# Designing a nanobody against replication factor A protein 3

The target is replication factor A protein 3 from Sistotremastrum, a subunit of the eukaryotic complex that binds single-stranded DNA.

Target sequence: MAQIEDVRINGKMMGEYVGKIARMVGKVNRVVDRSAVFTTSDGMTISVTLLPDAKITDTIVEFVGQVVNDTTLKMLAVYNMGDDEDLLSVVDQTVELIHKPQFSNMFY

Starting nanobody (VHH): EVQLQASGGGFVQPGGSLRLSCAASGASGRPLMMGWFRQAPGKEREFVSAILPVLGPGHYYADSVKGRFTISRDNSKNTVYLQMNSLRAEDTATYYCAWTFAVSSYDRETYWGQGTQVTVSS

Predicted structure:
């Protein structure tokens, strides 16, 4: 699968992606009406504006959405990823890895 | 300790195909990356392809191999494969598999296989 349009980011990267579509994995802390309080993979708290019929069944999810600003994501899709919070650190390290421009330099 | 065994290299004519395998033993925890790198004589090691398994379909390819190489995983065998089609002379290299694991929240460790030789001769 190509990695061009739906780049995965963490919370500290959001400011660089304002206006763009991104994928973010994190923890849903609570859902109030059409908004979710969401802890990103690197531990930042943000707000996700939900679609009316968002199906959030798990603690850990991936949102696909438009980055509105450095603390707000507007949902386009959500994928449930289970309830294992230990997953967040593994995800964050993976996100950091894919943003390094020189994979070969990382291993030497 | 994680040990990686790479195999499947060989001699092949241009346009031919090979399938590399990389089997891991002694692994525990979740891998962040399982991939292939290659090094031709006199050149720096370069990225070929990787799976980043935590984030769903995270298959990545160097531009030079897109459309010709396919990476895949057999979860039941702790093995990653690289199907190499339409091979060219410039694909000649030692191919190394590498798996990266998290050792703490922000530390990681990469394990390397011994490599397998791929020679494409016209």
């Amino acid at each position: 699968m190509a990695q061009i349009e739906d780049v995965r980011i963490n919370g500290k990267m959001m400011g660089e992606y304002v206006g763009k579509i991104a994928r973010m994995v994190g923890k849903v802390n609570r859902v109030v009406d059409r908004s979710a309080v969401f802890t990103t993979s690197d531990g930042m708290t943000i707000s996700v504006t939900l679609l009316p019929d968002a199906k959030i069944t798990d603690t850990i999810v991936e949102f696909v959405g438009q980055v509105v600003n450095d603390t707000t994501l507007k949902m386009l899709a959500v994928y449930n990823m289970g309830d294992d919070e230990d997953l967040l650190s593994v995800v964050d390290q993976t996100v950091e890895l894919i943003h390094k421009p020189q994979f070969s330099n990382m291993f030497y | 300790e994680v040990q990686l065994q790479a195999s499947g290299g060989g001699f092949v004519q241009p346009g031919g195909s090979l399938r590399l395998s990389c089997a891991a033993s002694g692994a525990s925890g979740r891998p962040l990356m399982m991939g292939w790198f290659r090094q031709a004589p006199g050149k720096e090691r370069e990225f070929v392809s990787a799976i980043l398994p935590v984030l769903g379909p995270g298959h990545y390819y160097a531009d030079s191999v897109k459309g010709r190489f396919t990476i895949s995983r057999d979860n039941s065998k702790n093995t990653v494969y690289l199907q190499m089609n339409s091979l060219r002379a410039e694909d000649t290299a030692t191919y190394y598999c590498a798996w990266t694991f998290a050792v703490s929240s922000y530390d990681r460790e990469t394990y390397w296989g011994q490599g397998t030789q791929v020679t494409v001769s016209s």

The site is largely helical. The target's Val90, Val91, Thr94, Leu97 and Ile98 form a mostly nonpolar surface, with Phe103, Met106 and Phe107 beyond it. Its polar residues include Arg8, Lys12, Gln93, Glu96 and Lys100.

Numbering runs sequentially along each chain, without an antibody scheme. Each variant is compared with the reference, the best design so far. All structures and outcomes are computational predictions, not experimental measurements.

## 1. p.Arg108Phe

The CDR3 mutation p.Arg108Phe is strongly favored by the calculation. Arg108 holds a positive charge close to the target's Lys100, whereas phenylalanine packs against Gln93, Glu96, Leu97 and Lys100. The gain probably combines relief of repulsion with a ring resting on leucine and the carbon stems of polar side chains. Other contacts shift too: the binder's Met33 trades Leu97 for Phe103, and its Ser104 loses a backbone hydrogen bond to Gln93. This variant becomes the reference.

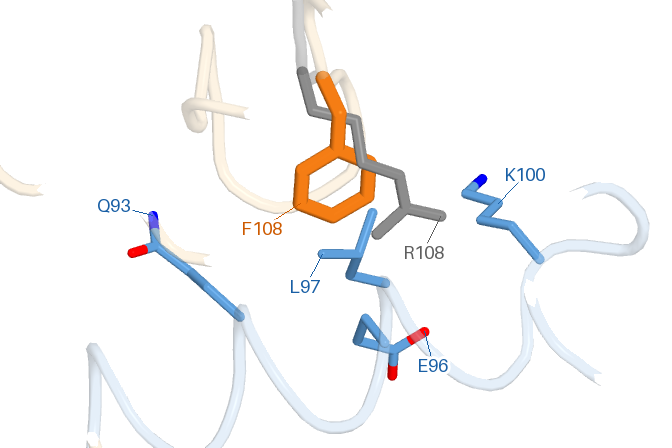
The p.Arg108Phe mutation, with the old binder overlaid on the new pose, shows the old side chain in gray, the new in orange, and target Gln93, Glu96, Leu97 and Lys100 in blue. The close-ups each come from a single predicted structure, whose polar contacts are dashed; only those that persist from model to model count as bonds in the text.

## 2. p.Leu32Ser

In CDR1, p.Leu32Ser is predicted to weaken binding. Leucine lies against the target's Gln93 and Leu97, while serine only grazes them and Thr94. A short polar side chain seems unable to cover this patch, so Leu32 stays.

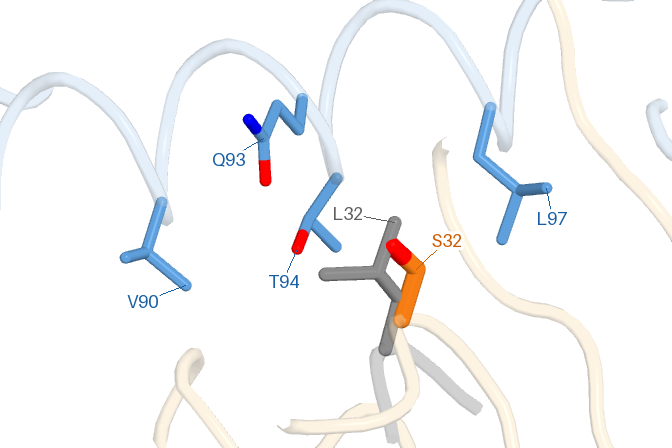
Binder mutation p.Leu32Ser is shown with target Val90, Gln93, Thr94 and Leu97.

## 3. p.Phe108Leu

The calculation is indifferent to p.Phe108Leu in CDR3. Leucine keeps the target's Leu97 and Lys100 but gives up Gln93 and Glu96, and the binder's Tyr106 loses its hydrogen bonds to Lys12 and Lys100. The remaining nonpolar packing apparently suffices here. The reference retains Phe108.

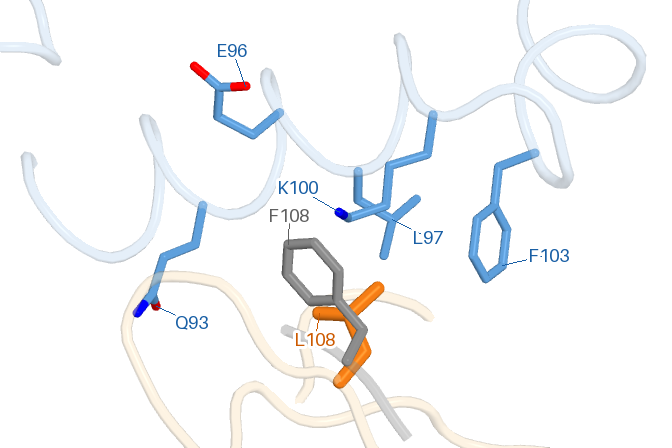
Binder mutation p.Phe108Leu appears beside target Gln93, Glu96, Leu97, Lys100 and Phe103.

## 4. p.Val54Thr

In CDR2, p.Val54Thr leaves predicted binding about the same. Valine touches the target's Val90, Val91 and Thr94, and threonine holds on to both valines. Their similar branched shapes may explain why the hydroxyl is tolerated. The reference is unchanged.

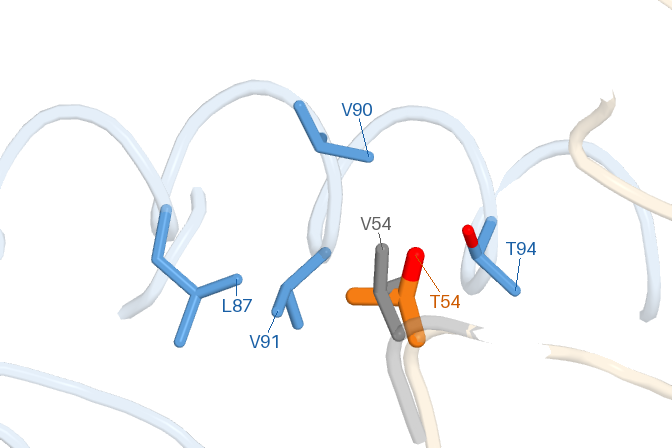
Binder mutation p.Val54Thr is drawn with target Leu87, Val90, Val91 and Thr94.

## 5. p.Val54Ala

At the same position, p.Val54Ala is predicted to strengthen binding. Alanine also keeps the target's Val90 and Val91 and lets go of Thr94, while the binder's Asp63 picks up Met1. A lone methyl may fit this spot more comfortably than a branched side chain, though the contacts do not establish that. Ala54 joins the reference.

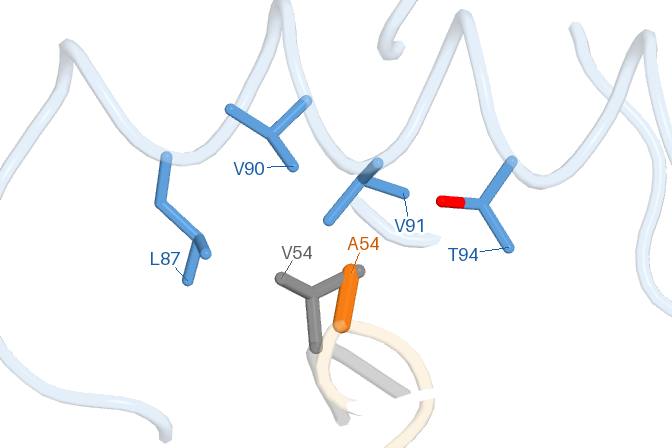
Binder mutation p.Val54Ala faces target Leu87, Val90, Val91 and Thr94.

## 6. p.Tyr106Thr

The CDR3 mutation p.Tyr106Thr is neutral in the calculation. Tyrosine hydrogen-bonds to the target's Lys12 and packs against Lys12 and Glu96. Threonine preserves only the backbone hydrogen bond to Lys100, suggesting that the tyrosine side chain adds little. The reference keeps Tyr106.

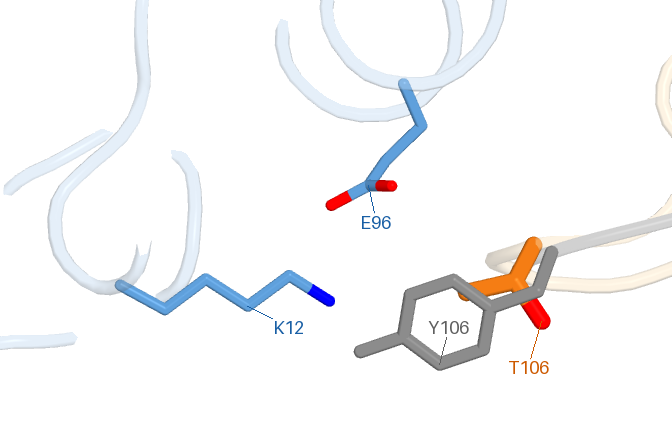
Binder mutation p.Tyr106Thr is shown near target Lys12 and Glu96.

## 7. p.Met33Phe

The calculation disfavors p.Met33Phe in CDR1. Methionine nestles against the target's Phe103 and Phe107. The ring reaches Met106 as well, but the binder's Ala50 loses Phe107. A flexible chain may suit this aromatic cluster better than a rigid ring, and Met33 remains.

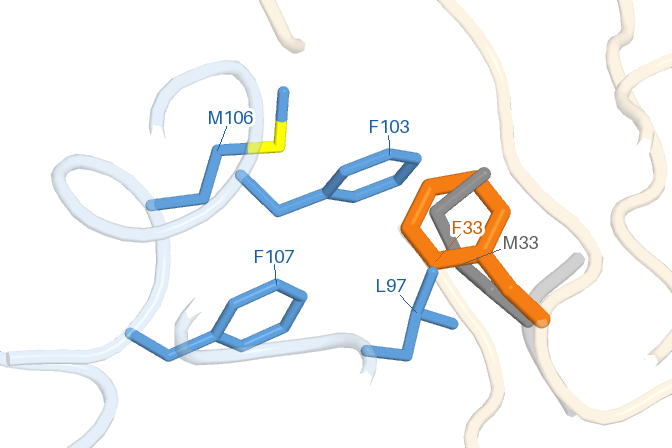
Binder mutation p.Met33Phe is drawn with target Leu97, Phe103, Met106 and Phe107.

## 8. p.Phe108Leu with Ala54 present

Applied to the reference carrying Ala54, p.Phe108Leu is predicted to weaken binding. Leucine keeps the target's Leu97 and Lys100 but misses Glu96. Elsewhere, the binder's Asp63, Ala102 and Tyr106 lose their contacts with Met1, Gln93 and Lys12, respectively. The contrast with variant 3 suggests that the effect depends on background, although the contacts do not clearly show why. Phe108 stays.

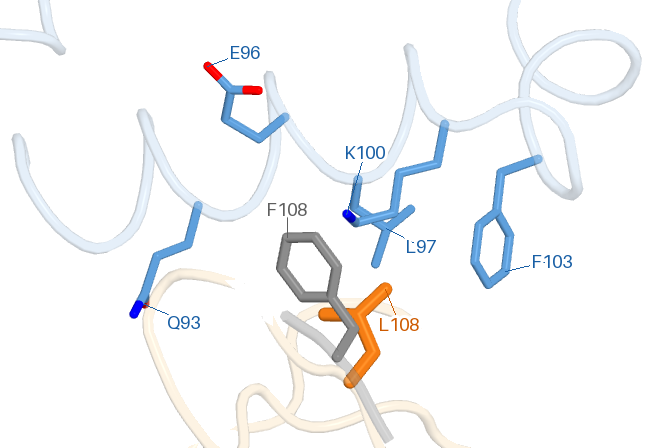
Binder mutation p.Phe108Leu is seen with target Gln93, Glu96, Leu97, Lys100 and Phe103.

## 9. p.Leu52Tyr

In CDR2, p.Leu52Tyr is strongly disfavored by the calculation. Leucine packs against the target's Thr94 and Phe107, whereas tyrosine meets Thr94 and Ile98. The binder's Met33 and Ala50 also lose Phe107, and Met33 loses Phe103. The hydroxyl-tipped ring appears to unsettle packing around the target's phenylalanines, so Leu52 is kept.

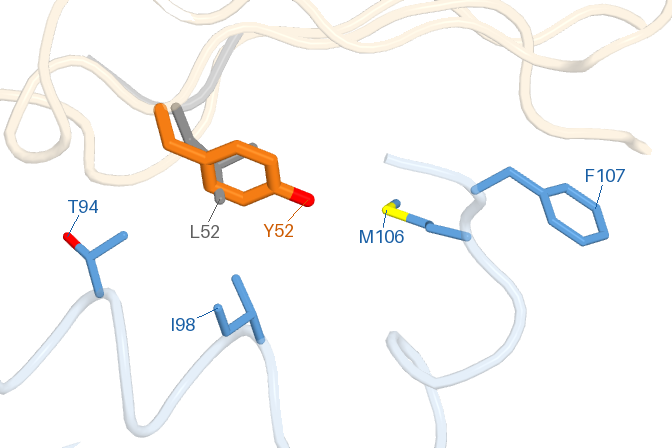
Binder mutation p.Leu52Tyr appears with target Thr94, Ile98, Met106 and Phe107.

## 10. p.Thr100Met

Weaker binding is predicted for p.Thr100Met in CDR3. Threonine touches the target's Leu97, and methionine extends to Phe103 as well. The binder's Phe108 also gains Phe103, but its Met33 loses that residue, and the Asp63 and Tyr106 contacts with Met1 and Lys12 disappear. The longer chain may compete for space that Met33 already fills well. Thr100 remains.

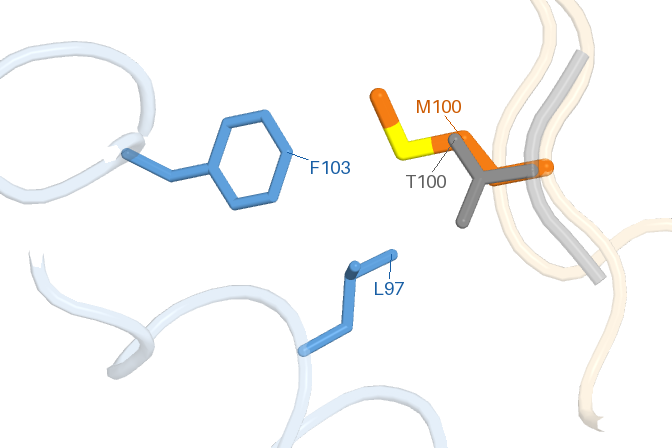
Binder mutation p.Thr100Met is shown beside target Leu97 and Phe103.

## 11. p.Leu52Phe

The CDR2 mutation p.Leu52Phe makes little difference to predicted binding. Phenylalanine keeps the target's Thr94 and Phe107 and adds Ile98 and Phe103. Nearby, the binder's Ala50 and Tyr60 lose Phe107 while its Phe37 gains it, so gains and losses may cancel. Since this ring is tolerated, tyrosine's penalty probably comes from its hydroxyl. The reference retains Leu52.

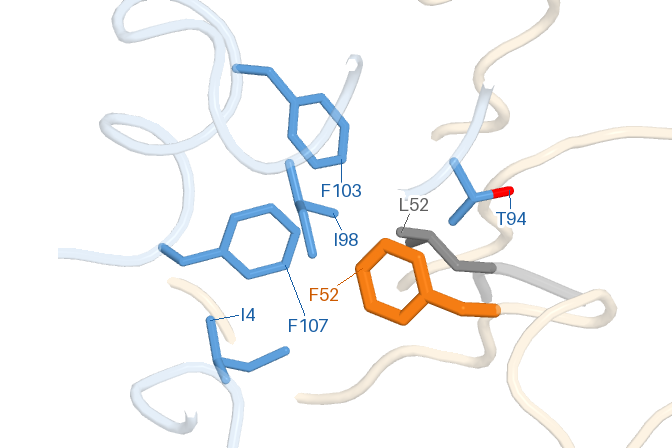
Binder mutation p.Leu52Phe is drawn among target Ile4, Thr94, Ile98, Phe103 and Phe107.

## 12. p.Ala54Gly

In CDR2, p.Ala54Gly is disfavored by the calculation. Alanine's methyl rests on the target's Val90 and Val91, which glycine scarcely reaches, and the binder's Ala102 loses Gln93. Taken with valine and threonine, this suggests that the position needs a side chain, ideally a small one. Ala54 stays.

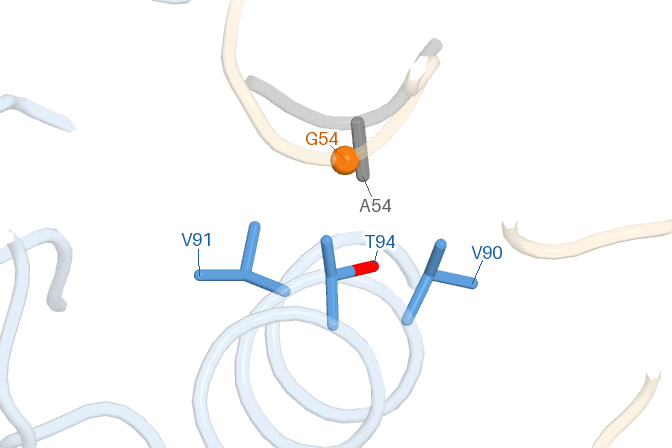
Binder mutation p.Ala54Gly faces target Val90, Val91 and Thr94.

## 13. p.Leu32Val

The CDR1 mutation p.Leu32Val is predicted to weaken binding. Valine touches the target's Gln93 and Leu97 just as leucine does, but the binder's Thr100 loses Leu97. Nonpolar character alone seems insufficient, and leucine's extra reach may give a snugger fit. The reference is unchanged.

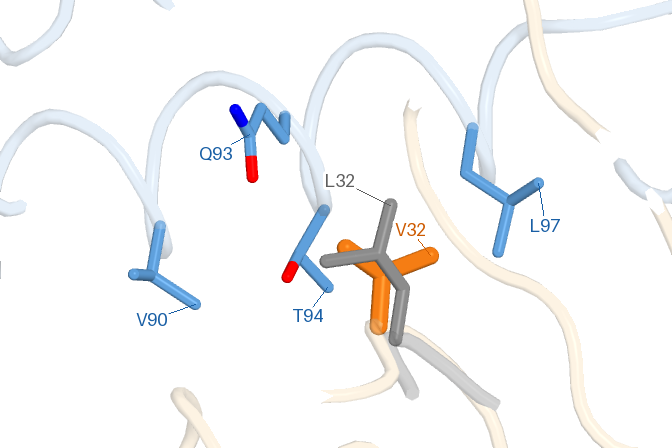
Binder mutation p.Leu32Val is seen with target Val90, Gln93, Thr94 and Leu97.

## 14. p.Leu52Ile

The calculation strongly disfavors p.Leu52Ile in CDR2. Isoleucine keeps the target's Phe107 but loses Thr94, and the binder's Ala50 parts from Phe107, as it also does in the neutral phenylalanine variant. Branching next to the backbone may fit poorly here, though these modest contact changes do not explain so large a penalty. Leu52 remains.

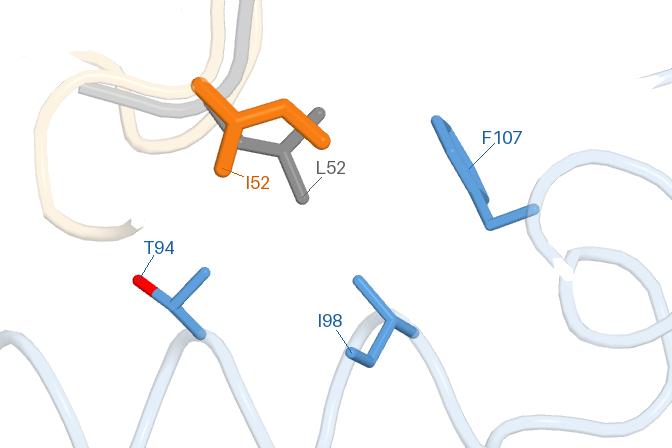
Binder mutation p.Leu52Ile appears beside target Thr94, Ile98 and Phe107.

## 15. p.Leu32Gly

Much weaker binding is predicted for p.Leu32Gly in CDR1. Leucine rests on the target's Gln93 and Leu97, but with glycine the binder cannot be placed reliably, so its contacts are unknown. Lost packing and a looser loop are both plausible causes. Leu32 is kept.

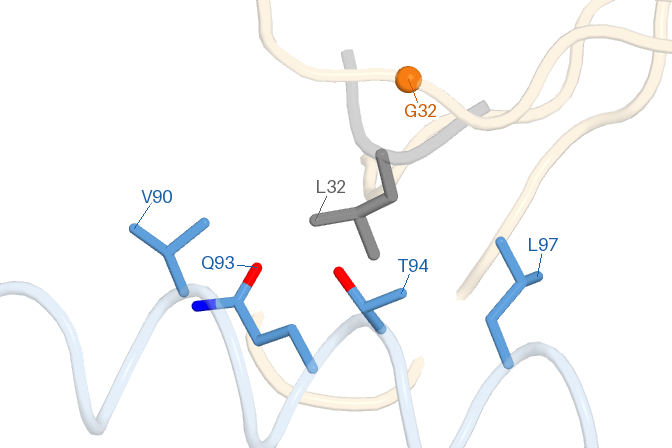
Binder mutation p.Leu32Gly is shown with target Val90, Gln93, Thr94 and Leu97.

## 16. p.Gly56Glu

In CDR2, p.Gly56Glu is favored by the calculation. Glycine has no consistent target contact, whereas Glu56 and neighboring Pro57 both form backbone hydrogen bonds to the target's Arg8. The binder's Leu52 gains Ile98 and its Leu55 gains Val91, while Asp63 and Ala102 release Met1 and Gln93. A negative charge may suit the arginine's surroundings, but no salt bridge appears, so the benefit may instead come from a steadier loop. This variant becomes the reference.

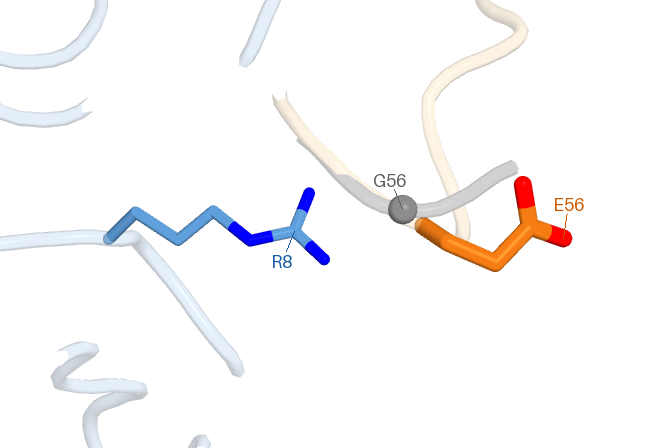
Binder mutation p.Gly56Glu is drawn with target Arg8.

## What the predictions favor at this site

The best design carries p.Val54Ala, p.Gly56Glu and p.Arg108Phe. Its interface is modelled with confidence, and its predicted binding is much stronger than that of the starting nanobody.

Final sequence: EVQLQASGGGFVQPGGSLRLSCAASGASGRPLMMGWFRQAPGKEREFVSAILPALEPGHYYADSVKGRFTISRDNSKNTVYLQMNSLRAEDTATYYCAWTFAVSSYDFETYWGQGTQVTVSS

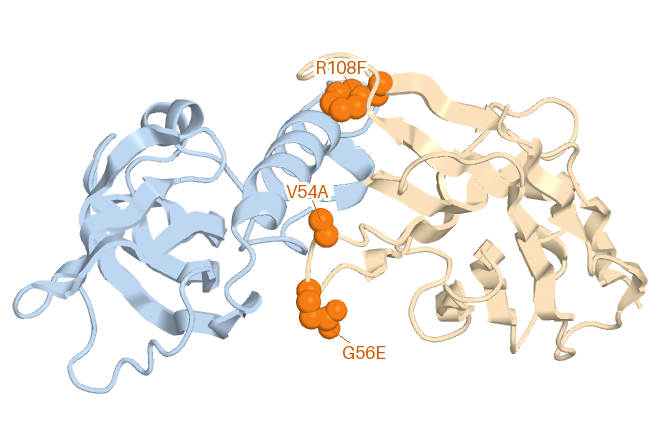
The whole final complex shows the target in pale blue, the binder in pale orange, and side chains that differ from the start as orange spheres.

The predictions favor closely fitted nonpolar side chains along the target's helical face. On the binder, position 108 does best with phenylalanine over Gln93, Glu96, Leu97 and Lys100. Position 32 calls for leucine against Gln93 and Leu97, and position 54 for alanine against Val90 and Val91. Position 52 accepts leucine or phenylalanine between Thr94, Ile98 and Phe107, while methionine at 33 suits Phe103 and Phe107. At the polar edge, glutamate at 56 is favored, with the loop's backbone bonding to Arg8. The tyrosine side chain at binder position 106 appears dispensable.

The calculations argue against arginine at binder position 108 beside the target's Lys100, smaller residues at 32, glycine at 54, tyrosine or isoleucine at 52, phenylalanine at 33 and methionine at 100. Extra contacts alone do not improve predicted binding here, and they seem to help most when neighboring side chains keep their fit.